Mutations in a minibinder designed against an M4 family metallopeptidase

The target was an M4 family metallopeptidase from Luteimonas panaciterrae.

Target sequence: ENVMQDGKPWRYMFKPSLDDESQDCYDKNSPMDDPHFTSGVGNHFFYLLSEGAVVPASYRAELVKADLVCNGDIDLTRITNKVAAQVWYRAITLYMTSQTGYPKAREATQQAAADLLDRGLLSKKQANAVACAWEAVNVPLPDGSKLATCQRT

Starting binder sequence: MVELLSKKAKREGNIVTITAIFYDSDDDKEKELIMEFDKDGILDIKNKDGIKLSEIPENLMGLPIEAAQVLRQ

The two are predicted to dock like this:
């Protein structure tokens, strides 16, 4: 039962539930996913951050943009795969090695994006996109966090 | 369609280079992606064969995890 290792989860990152097993949207009452091992919600976040709410060409007869988001935000800013990978790498190396659960992963990636912005390695618009992509998969910040919610300006 | 065939990490001091080979079934060819990392970030992504990165985003999450693990050793 290694279908998932052969690319099915990554093939459907834009809508993980197409595999009939993965979740599109975070639910705090569901079994936990570990963001270090990438899963449906994490994969979905990464796609939305990288590409925006863009339906792949081969699925445009079946899906519309609203089907790719959990909160109706179809105007997500794409930051590209390369910039998303930079944010992800910094988050996992500096902020996530002892963390579990998706709200902490959101906090880590938003901090990583802020660091990269301060270093001039991405724009303010790109940094703001991180929170918006997490909200698009229903991942909240942890209780008490002072980091920003989705802001477009 | 693009499928990961192999990956190999090589560490030289404080730099990790991961070479990943993908099979592109549309072109019937093996294609190479090279990512270079240090403790501070991704130094380079070489994609001369033109792999559509939108088709391998899980690998763009997973390869950084492997690099981070190698750098901790």
């Amino acid at each position: 039962e290694n279908v998932m290792q052969d690319g099915k989860p990554w093939r459907y990152m834009f809508k993980p539930s197409l595999d009939d097993e993965s979740q599109d949207c975070y639910d705090k009452n569901s079994p936990m996913d570990d963001p270090h091992f990438t899963s449906g919600v994490g994969n979905h976040f990464f796609y939305l951050l990288s590409e925006g709410a863009v339906v792949p060409a081969s699925y445009r007869a079946e899906l519309v943009k609203a089907d790719l988001v959990c909160n109706g935000d179809i105007d997500l800013t794409r930051i590209t795969n390369k910039v998303a990978a930079q944010v992800w790498y910094r988050a996992i190396t500096l902020y996530m090695t002892s963390q579990t659960g998706y709200p902490k992963a959101r906090e880590a990636t938003q901090q990583a994006a802020a660091d990269l912005l301060d270093r001039g390695l991405l724009s303010k618009k790109q940094a703001n996109a991180v929170a918006c992509a997490w909200e698009a998969v229903n991942v909240p910040l942890p209780d008490g966090s002072k980091l920003a919610t989705c802001q477009r300006t | 369609m693009v499928e990961l065939l192999s990956k190999k990490a090589k560490r030289e001091g404080n730099i990790v280079t991961i070479t990943a080979i993908f099979y592109d079934s549309d072109d019937d060819k093996e294609k190479e992606l090279i990512m270079e990392f240090d403790k501070d970030g991704i130094l380079d992504i070489k994609n001369k064969d033109g792999i559509k990165l939108s088709e391998i985003p899980e690998n763009l999450m997973g390869l950084p995890i492997e690099a981070a693990q190698v750098l901790r050793q």

All structures and changes in binding described here were predicted by computation, and none was checked experimentally.

Round 1 introduced E58V, A67W and R72Y into the starting binder, the initial baseline, and predicted binding was greatly reduced. Binder Glu58 had rested against target Trp10 and Met13, while binder Ala67 and Arg72 had only grazed target Tyr89 and Ile92, respectively. The variant could not be placed reliably, so the cause remained unclear.

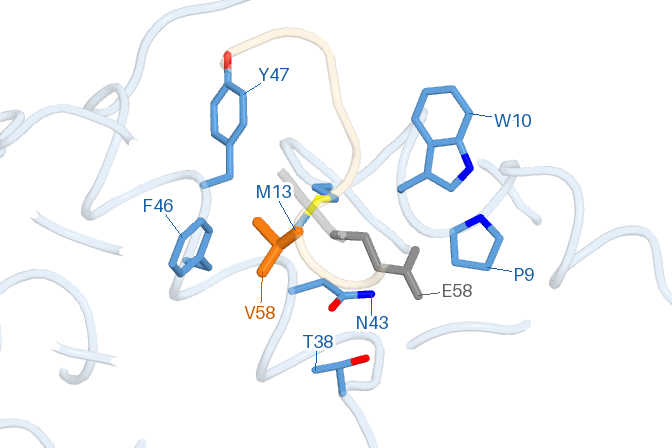
E58V overlaid on the earlier pose near target Trp10 and Met13, with the old side chain in gray, the new one in orange and target residues in blue. The close-ups each come from a single predicted structure, whose polar contacts are dashed; the text goes by what most predictions agree on, which may be fewer bonds.

In round 2, S54A and L71D were predicted to be harmful. The binder adopted a different pose, in which its Ala54 lacked the serine's contact with target Glu51 and only brushed target Lys82. Binder Asp71 put a charge at the edge of target Tyr89 and Thr93, possibly a poor setting for it.

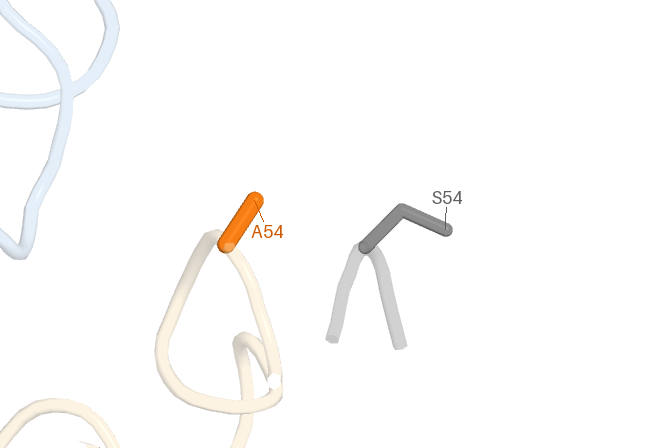
S54A, with the old binder overlaid on the new pose and no target residue near enough to show.

Round 3 paired F37I with A68N and sharply reduced predicted binding. Binder Phe37 had lain against target Tyr89, and binder Ala68 had lightly touched target Tyr89 and Thr93. No dependable pose emerged, although losing the contact between aromatic rings was a plausible cost.

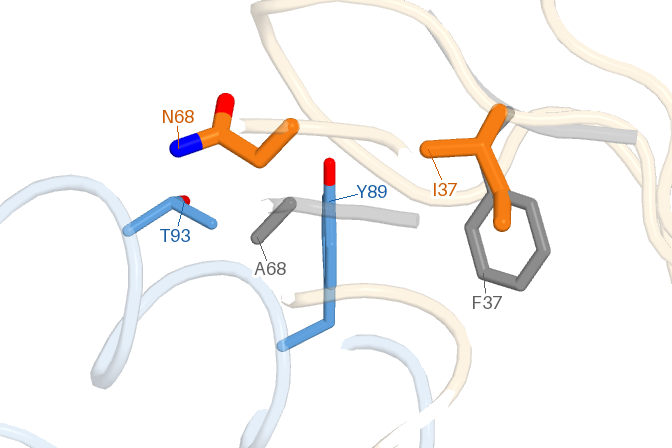
A68N and F37I with target Tyr89 and Thr93.

D38G and S54T, in round 4, were predicted to be very harmful. Binder Gly38 kept the backbone hydrogen bond to target Tyr89, which required no side chain. Binder Thr54, however, left target Glu51, and the pose shifted, separating binder Ile45 from target Lys82 and binder Pro57 from target Met13. New contacts with target Asn81 and Ala85 apparently did not compensate.

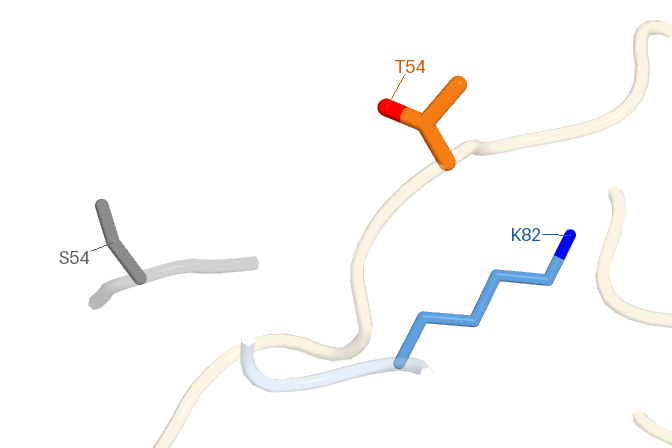
S54T near target Lys82, with the old binder overlaid on the new pose.

Round 5 tested F37Y and E58D, and predicted binding fell steeply. Both were conservative, adding a hydroxyl to the ring beside target Tyr89 and shortening the acid beside target Trp10 and Met13. With no trustworthy pose, the contacts offered no explanation.

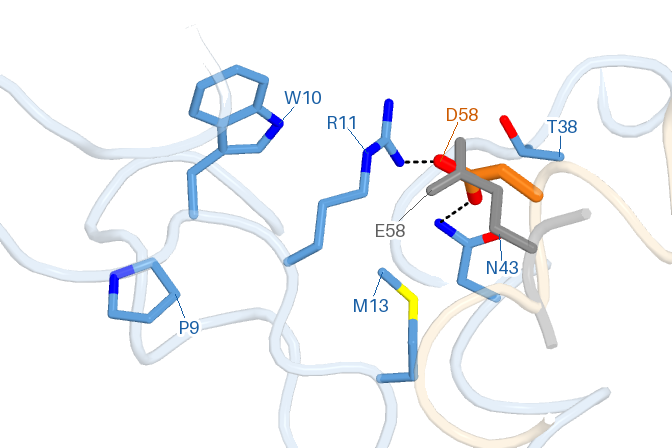
E58D with target Trp10, Arg11 and Met13.

The round 6 mutations, I42A, M61Y and R72Q, were predicted to be highly harmful. Binder Ile42 had covered target Ala85, Gln86 and Tyr89, and binder Met61 had nestled against target Gly42, Phe46 and Trp88. Shrinking one and enlarging the other may have spoiled the fit, but the variant's position could not be established.

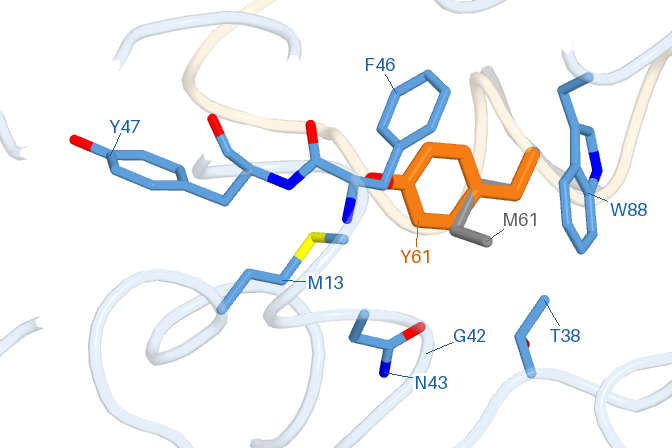
M61Y overlaid on the earlier pose near target Gly42, Phe46 and Trp88.

Round 7 combined F37I with P57F, and predicted binding was again greatly reduced. The binder lost its ring beside target Tyr89 and gained a bulky one where its compact Pro57 had met target Met13 and Phe46. No reliable complex was obtained to distinguish these effects.

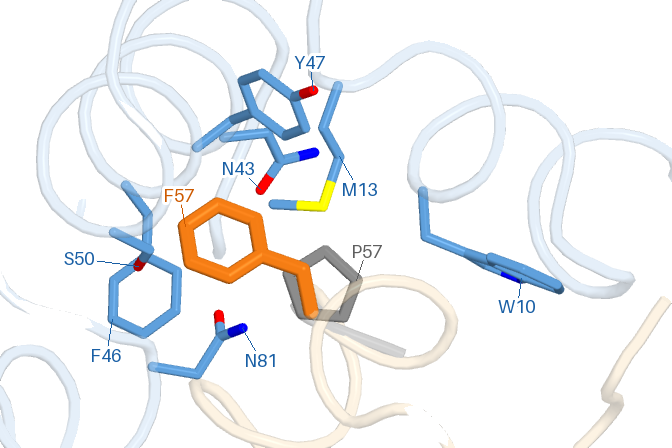
P57F overlaid on the earlier pose near target Met13 and Phe46.

In round 8, I45V, S54G and E58F were predicted to be strongly harmful. Binder Phe58 spread across target Met13, Phe46, Tyr47, Ser50 and Asn81, but the shorter binder Val45 no longer reached target Lys82. The pose shifted, and binder Leu53, Pro57 and Leu60 each lost packing, suggesting that the ring's new contacts came at its neighbors' expense.

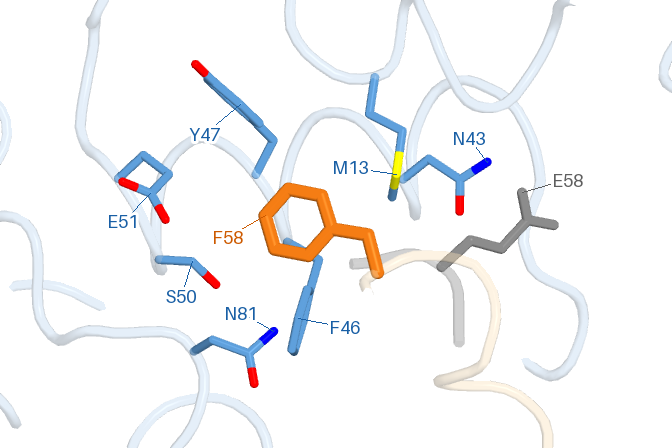
E58F with target Met13, Phe46, Tyr47, Ser50 and Asn81.

Round 9 introduced E3R and G41M, which improved predicted binding. Binder position 3 made no lasting contact before or after. In a binder loop, Gly41 had only skimmed target Gln86 and Tyr89, whereas Met41 packed against target Gln86 and Leu121. Binder Asp40 also gained a salt bridge to target Arg90. The flexible, nonpolar methionine may have filled unused space, though it was not tested alone. This variant became the baseline.

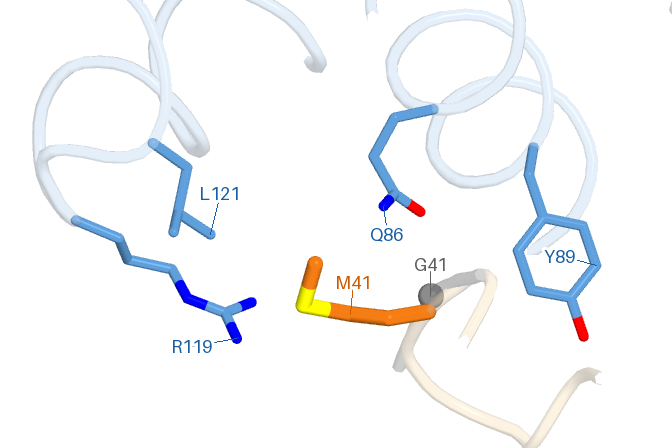
G41M with target Gln86, Tyr89 and Leu121.

I45E, E58D and P64Q followed in round 10, with a large reduction in predicted binding. In the baseline, binder Ile45 packed against target Lys82, binder Glu58 now formed a salt bridge with target Arg11, and binder Pro64 lay against target Trp88 and Tyr89. The variant had no reliable pose, leaving the loss unexplained.

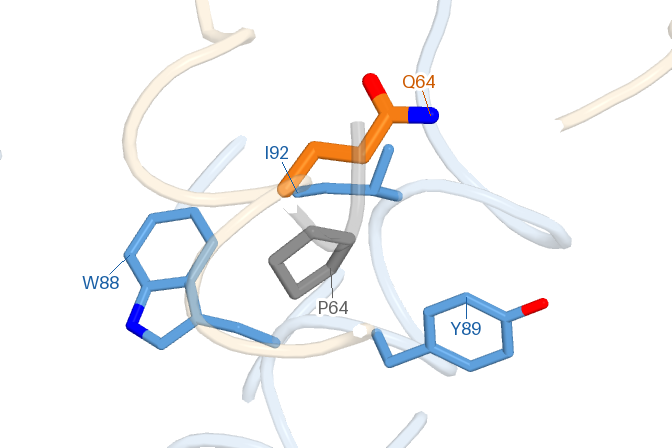
P64Q with target Trp88, Tyr89 and Ile92.

In round 11, P57Q, G62Q and P64S, all in the binder's helix, were predicted to be helpful. Binder Gln57 kept proline's contacts with target Met13 and Phe46, reached target Tyr47 and hydrogen-bonded to target Asn81. Binder Gln62 met target Thr38, where glycine had made no stable contact, and binder Ser64 retained target Tyr89 but not Trp88. Binder Glu58 gained packing with target Met13 and Asn43, while binder Ile45 and Ser54 lost their contacts. Glutamine's reach and amide may have suited this partly polar surface, and removing prolines and a glycine may have steadied the helix. All three were carried into the new baseline.

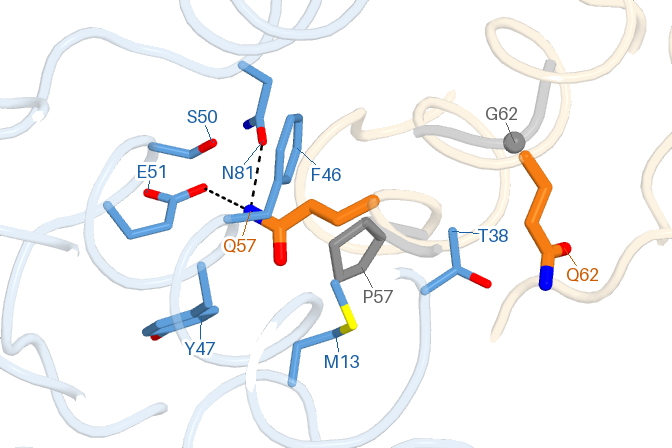
P57Q and G62Q with target Met13, Thr38, Phe46, Tyr47 and Asn81.

Round 12 tested E58Y and M61W, and predicted binding was reduced. Binder Tyr58 touched target Val3 and Asn43 but lacked glutamate's salt bridge to target Arg11 and hydrogen bond to target Asn43. Binder Trp61 stayed against target Phe46 and Trp88, exchanging target Thr38 for Gly42. The larger rings may have fitted less comfortably.

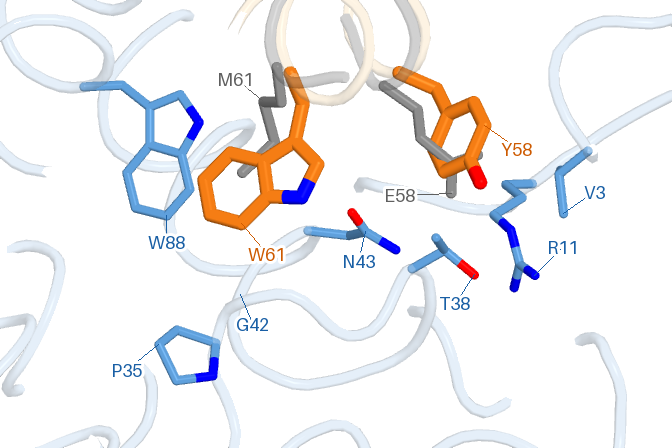
M61W and E58Y with target Val3, Arg11, Gly42, Asn43 and Trp88.

E58A and I65V, in round 13, were predicted to be essentially harmless, and the baseline was retained. Binder Val65 still contacted target Ile92. Binder Ala58 lay against target Met13 and Thr38, without the bonds to target Arg11 and Asn43. Those bonds therefore seemed dispensable, perhaps because exposed polar groups interact almost as well with water.

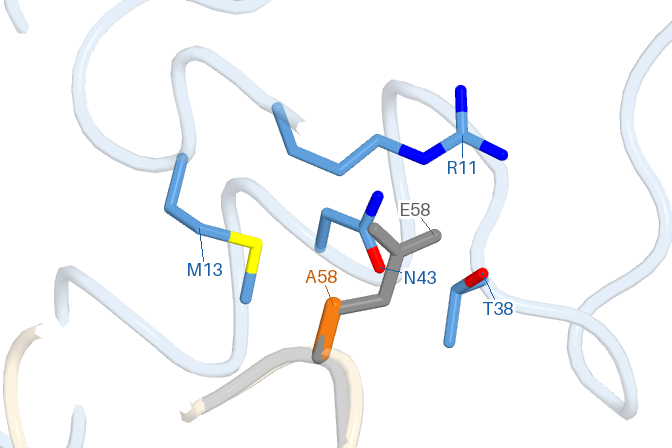
E58A with target Arg11, Met13, Thr38 and Asn43.

Round 14 brought R3V, Q57F and E58D, which greatly reduced predicted binding. Binder Phe57 moved toward target Gly42, Asn43 and Trp88, giving up the hydrogen bond to target Asn81, while binder Asp58 kept only the salt bridge to target Arg11. In the shifted pose, binder Met61 lost target Phe46 and its backbone hydrogen bond to target Trp88. The new ring may have competed for the methionine's site.

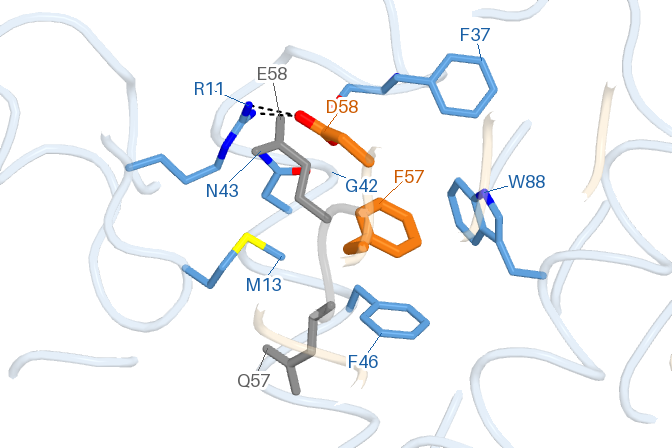
Q57F and E58D with target Arg11, Met13, Phe46 and Trp88.

In round 15, D40Q, I42T and L53N were predicted to be very harmful. Neutral binder Gln40 traded the salt bridge to target Arg90 for a backbone hydrogen bond with target Arg119. Binder Thr42 lost isoleucine's packing and its backbone hydrogen bond to target Gln86. Binder Asn53 hydrogen-bonded to target Asn81 through the backbone but left target Lys82. The new polar contacts apparently could not replace those lost.

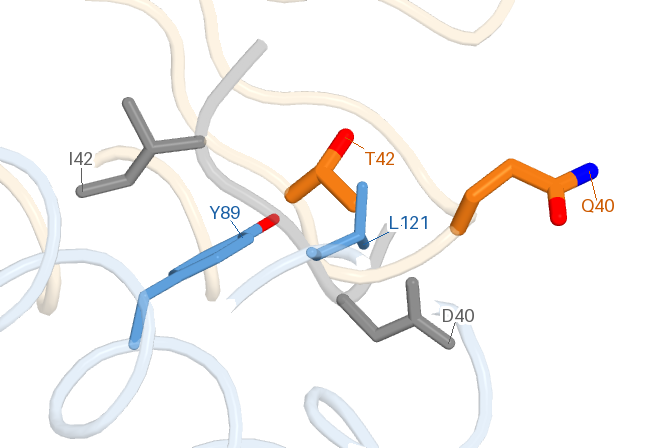
D40Q and I42T near target Tyr89 and Leu121, with the old binder overlaid on the new pose.

Predicted binding was reduced in round 16 by I42S and E55M. Binder position 55 had no stable contact in either form, while the small, polar binder Ser42 merely grazed target Tyr89. Binder Met41 moved toward target Arg90 and Thr93, and binder Asp40 lost its salt bridge. This suggested that binder Ile42 held the surrounding loop in place.

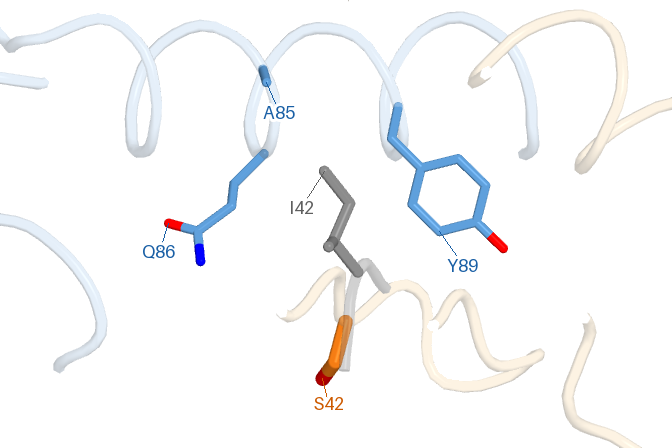
I42S with target Ala85, Gln86 and Tyr89.

Round 17 combined I42Y, M61V and R72L and was predicted to be highly harmful. Binder Tyr42 met target Gln86 and Leu121 but left Ala85 and Tyr89, and the salt bridge of binder Asp40 disappeared again. Binder Val61 still touched target Phe46 and Trp88, without the backbone hydrogen bond. Binder Leu72 could not reproduce arginine's hydrogen bond to the backbone of target Ile92. Any of these losses could have contributed.

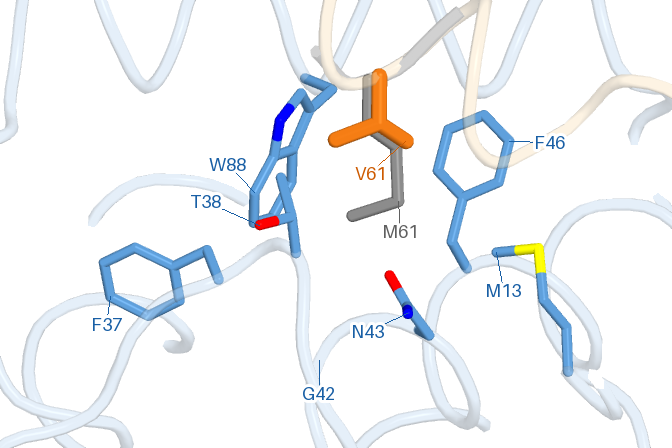
M61V with target Thr38, Phe46 and Trp88.

With R3K, I42F and Q57L in round 18, predicted binding dropped sharply. Binder Lys3 and Phe42 only brushed target Trp10 and Gln86, respectively. Binder Leu57 preserved packing with target Met13, Phe46 and Tyr47 but had no amide to offer target Asn81. The pose shifted, breaking the bonds to target Arg90 and Trp88. Nonpolar character alone seemed insufficient at binder positions 42 and 57.

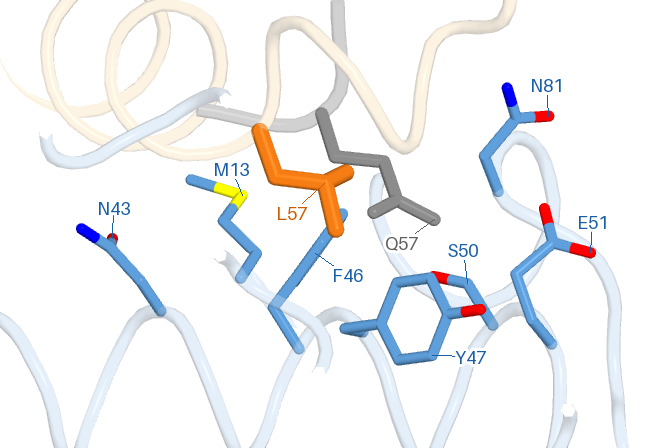
Q57L with target Met13, Phe46, Tyr47 and Asn81.

Round 19 tested R3G and D40E, leaving predicted binding about unchanged and the baseline in place. Binder Glu40 kept the salt bridge to target Arg90 and the packing with target Leu94, and also paired with target Arg119, to no evident benefit. Binder Gly3 lost only a faint contact with target Met4, suggesting that the arginine had mattered little.

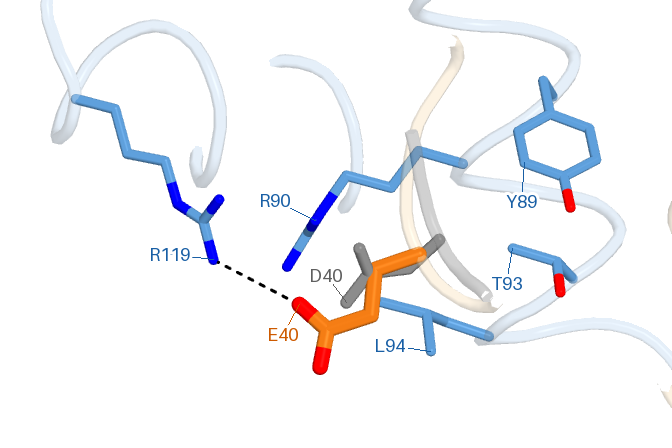
D40E with target Arg90, Leu94 and Arg119.

The best design was the round 11 variant, carrying E3R, G41M, P57Q, G62Q and P64S. Its interface was modelled with confidence, and its predicted binding was greatly improved over the start.

Final binder sequence: MVRLLSKKAKREGNIVTITAIFYDSDDDKEKELIMEFDKDMILDIKNKDGIKLSEIQENLMQLSIEAAQVLRQ

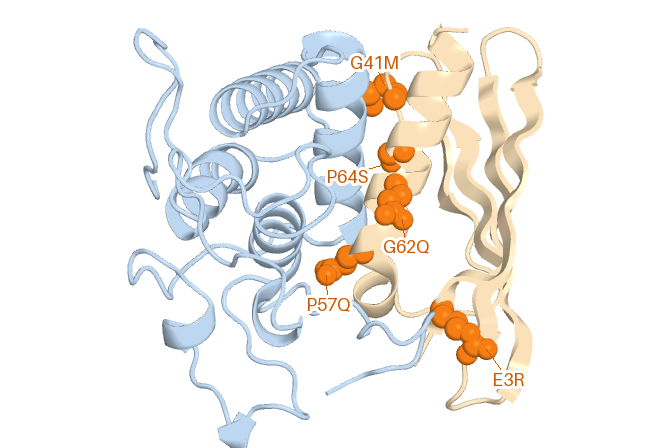
The final complex, with the target in pale blue, the binder in pale orange and side chains that differ from the start as orange spheres.

Overall, the predictions favored a binder loop fitted closely to the target helix bearing Ala85, Gln86, Tyr89 and Arg90. On the binder, this meant an acid of either length at position 40, methionine at 41 and isoleucine at 42, where smaller, polar and aromatic replacements all accompanied reduced predicted binding. Binder Phe37 beside target Tyr89 was also best retained.

Along the binder's helix, the predictions favored Leu53 against target Asn81 and Lys82, a glutamine at 57 that could both pack and hydrogen-bond to target Asn81, and flexible Met61 against target Phe46 and Trp88. Binder Gln62 and Ser64 accompanied an improvement, position 58 tolerated glutamate or alanine, and position 65 tolerated isoleucine or valine. The predictions disfavored variants with aromatic rings at binder positions 57, 58 or 61, or with aspartate or valine at 58. Because mutations were always made together, each of these preferences remained an inference.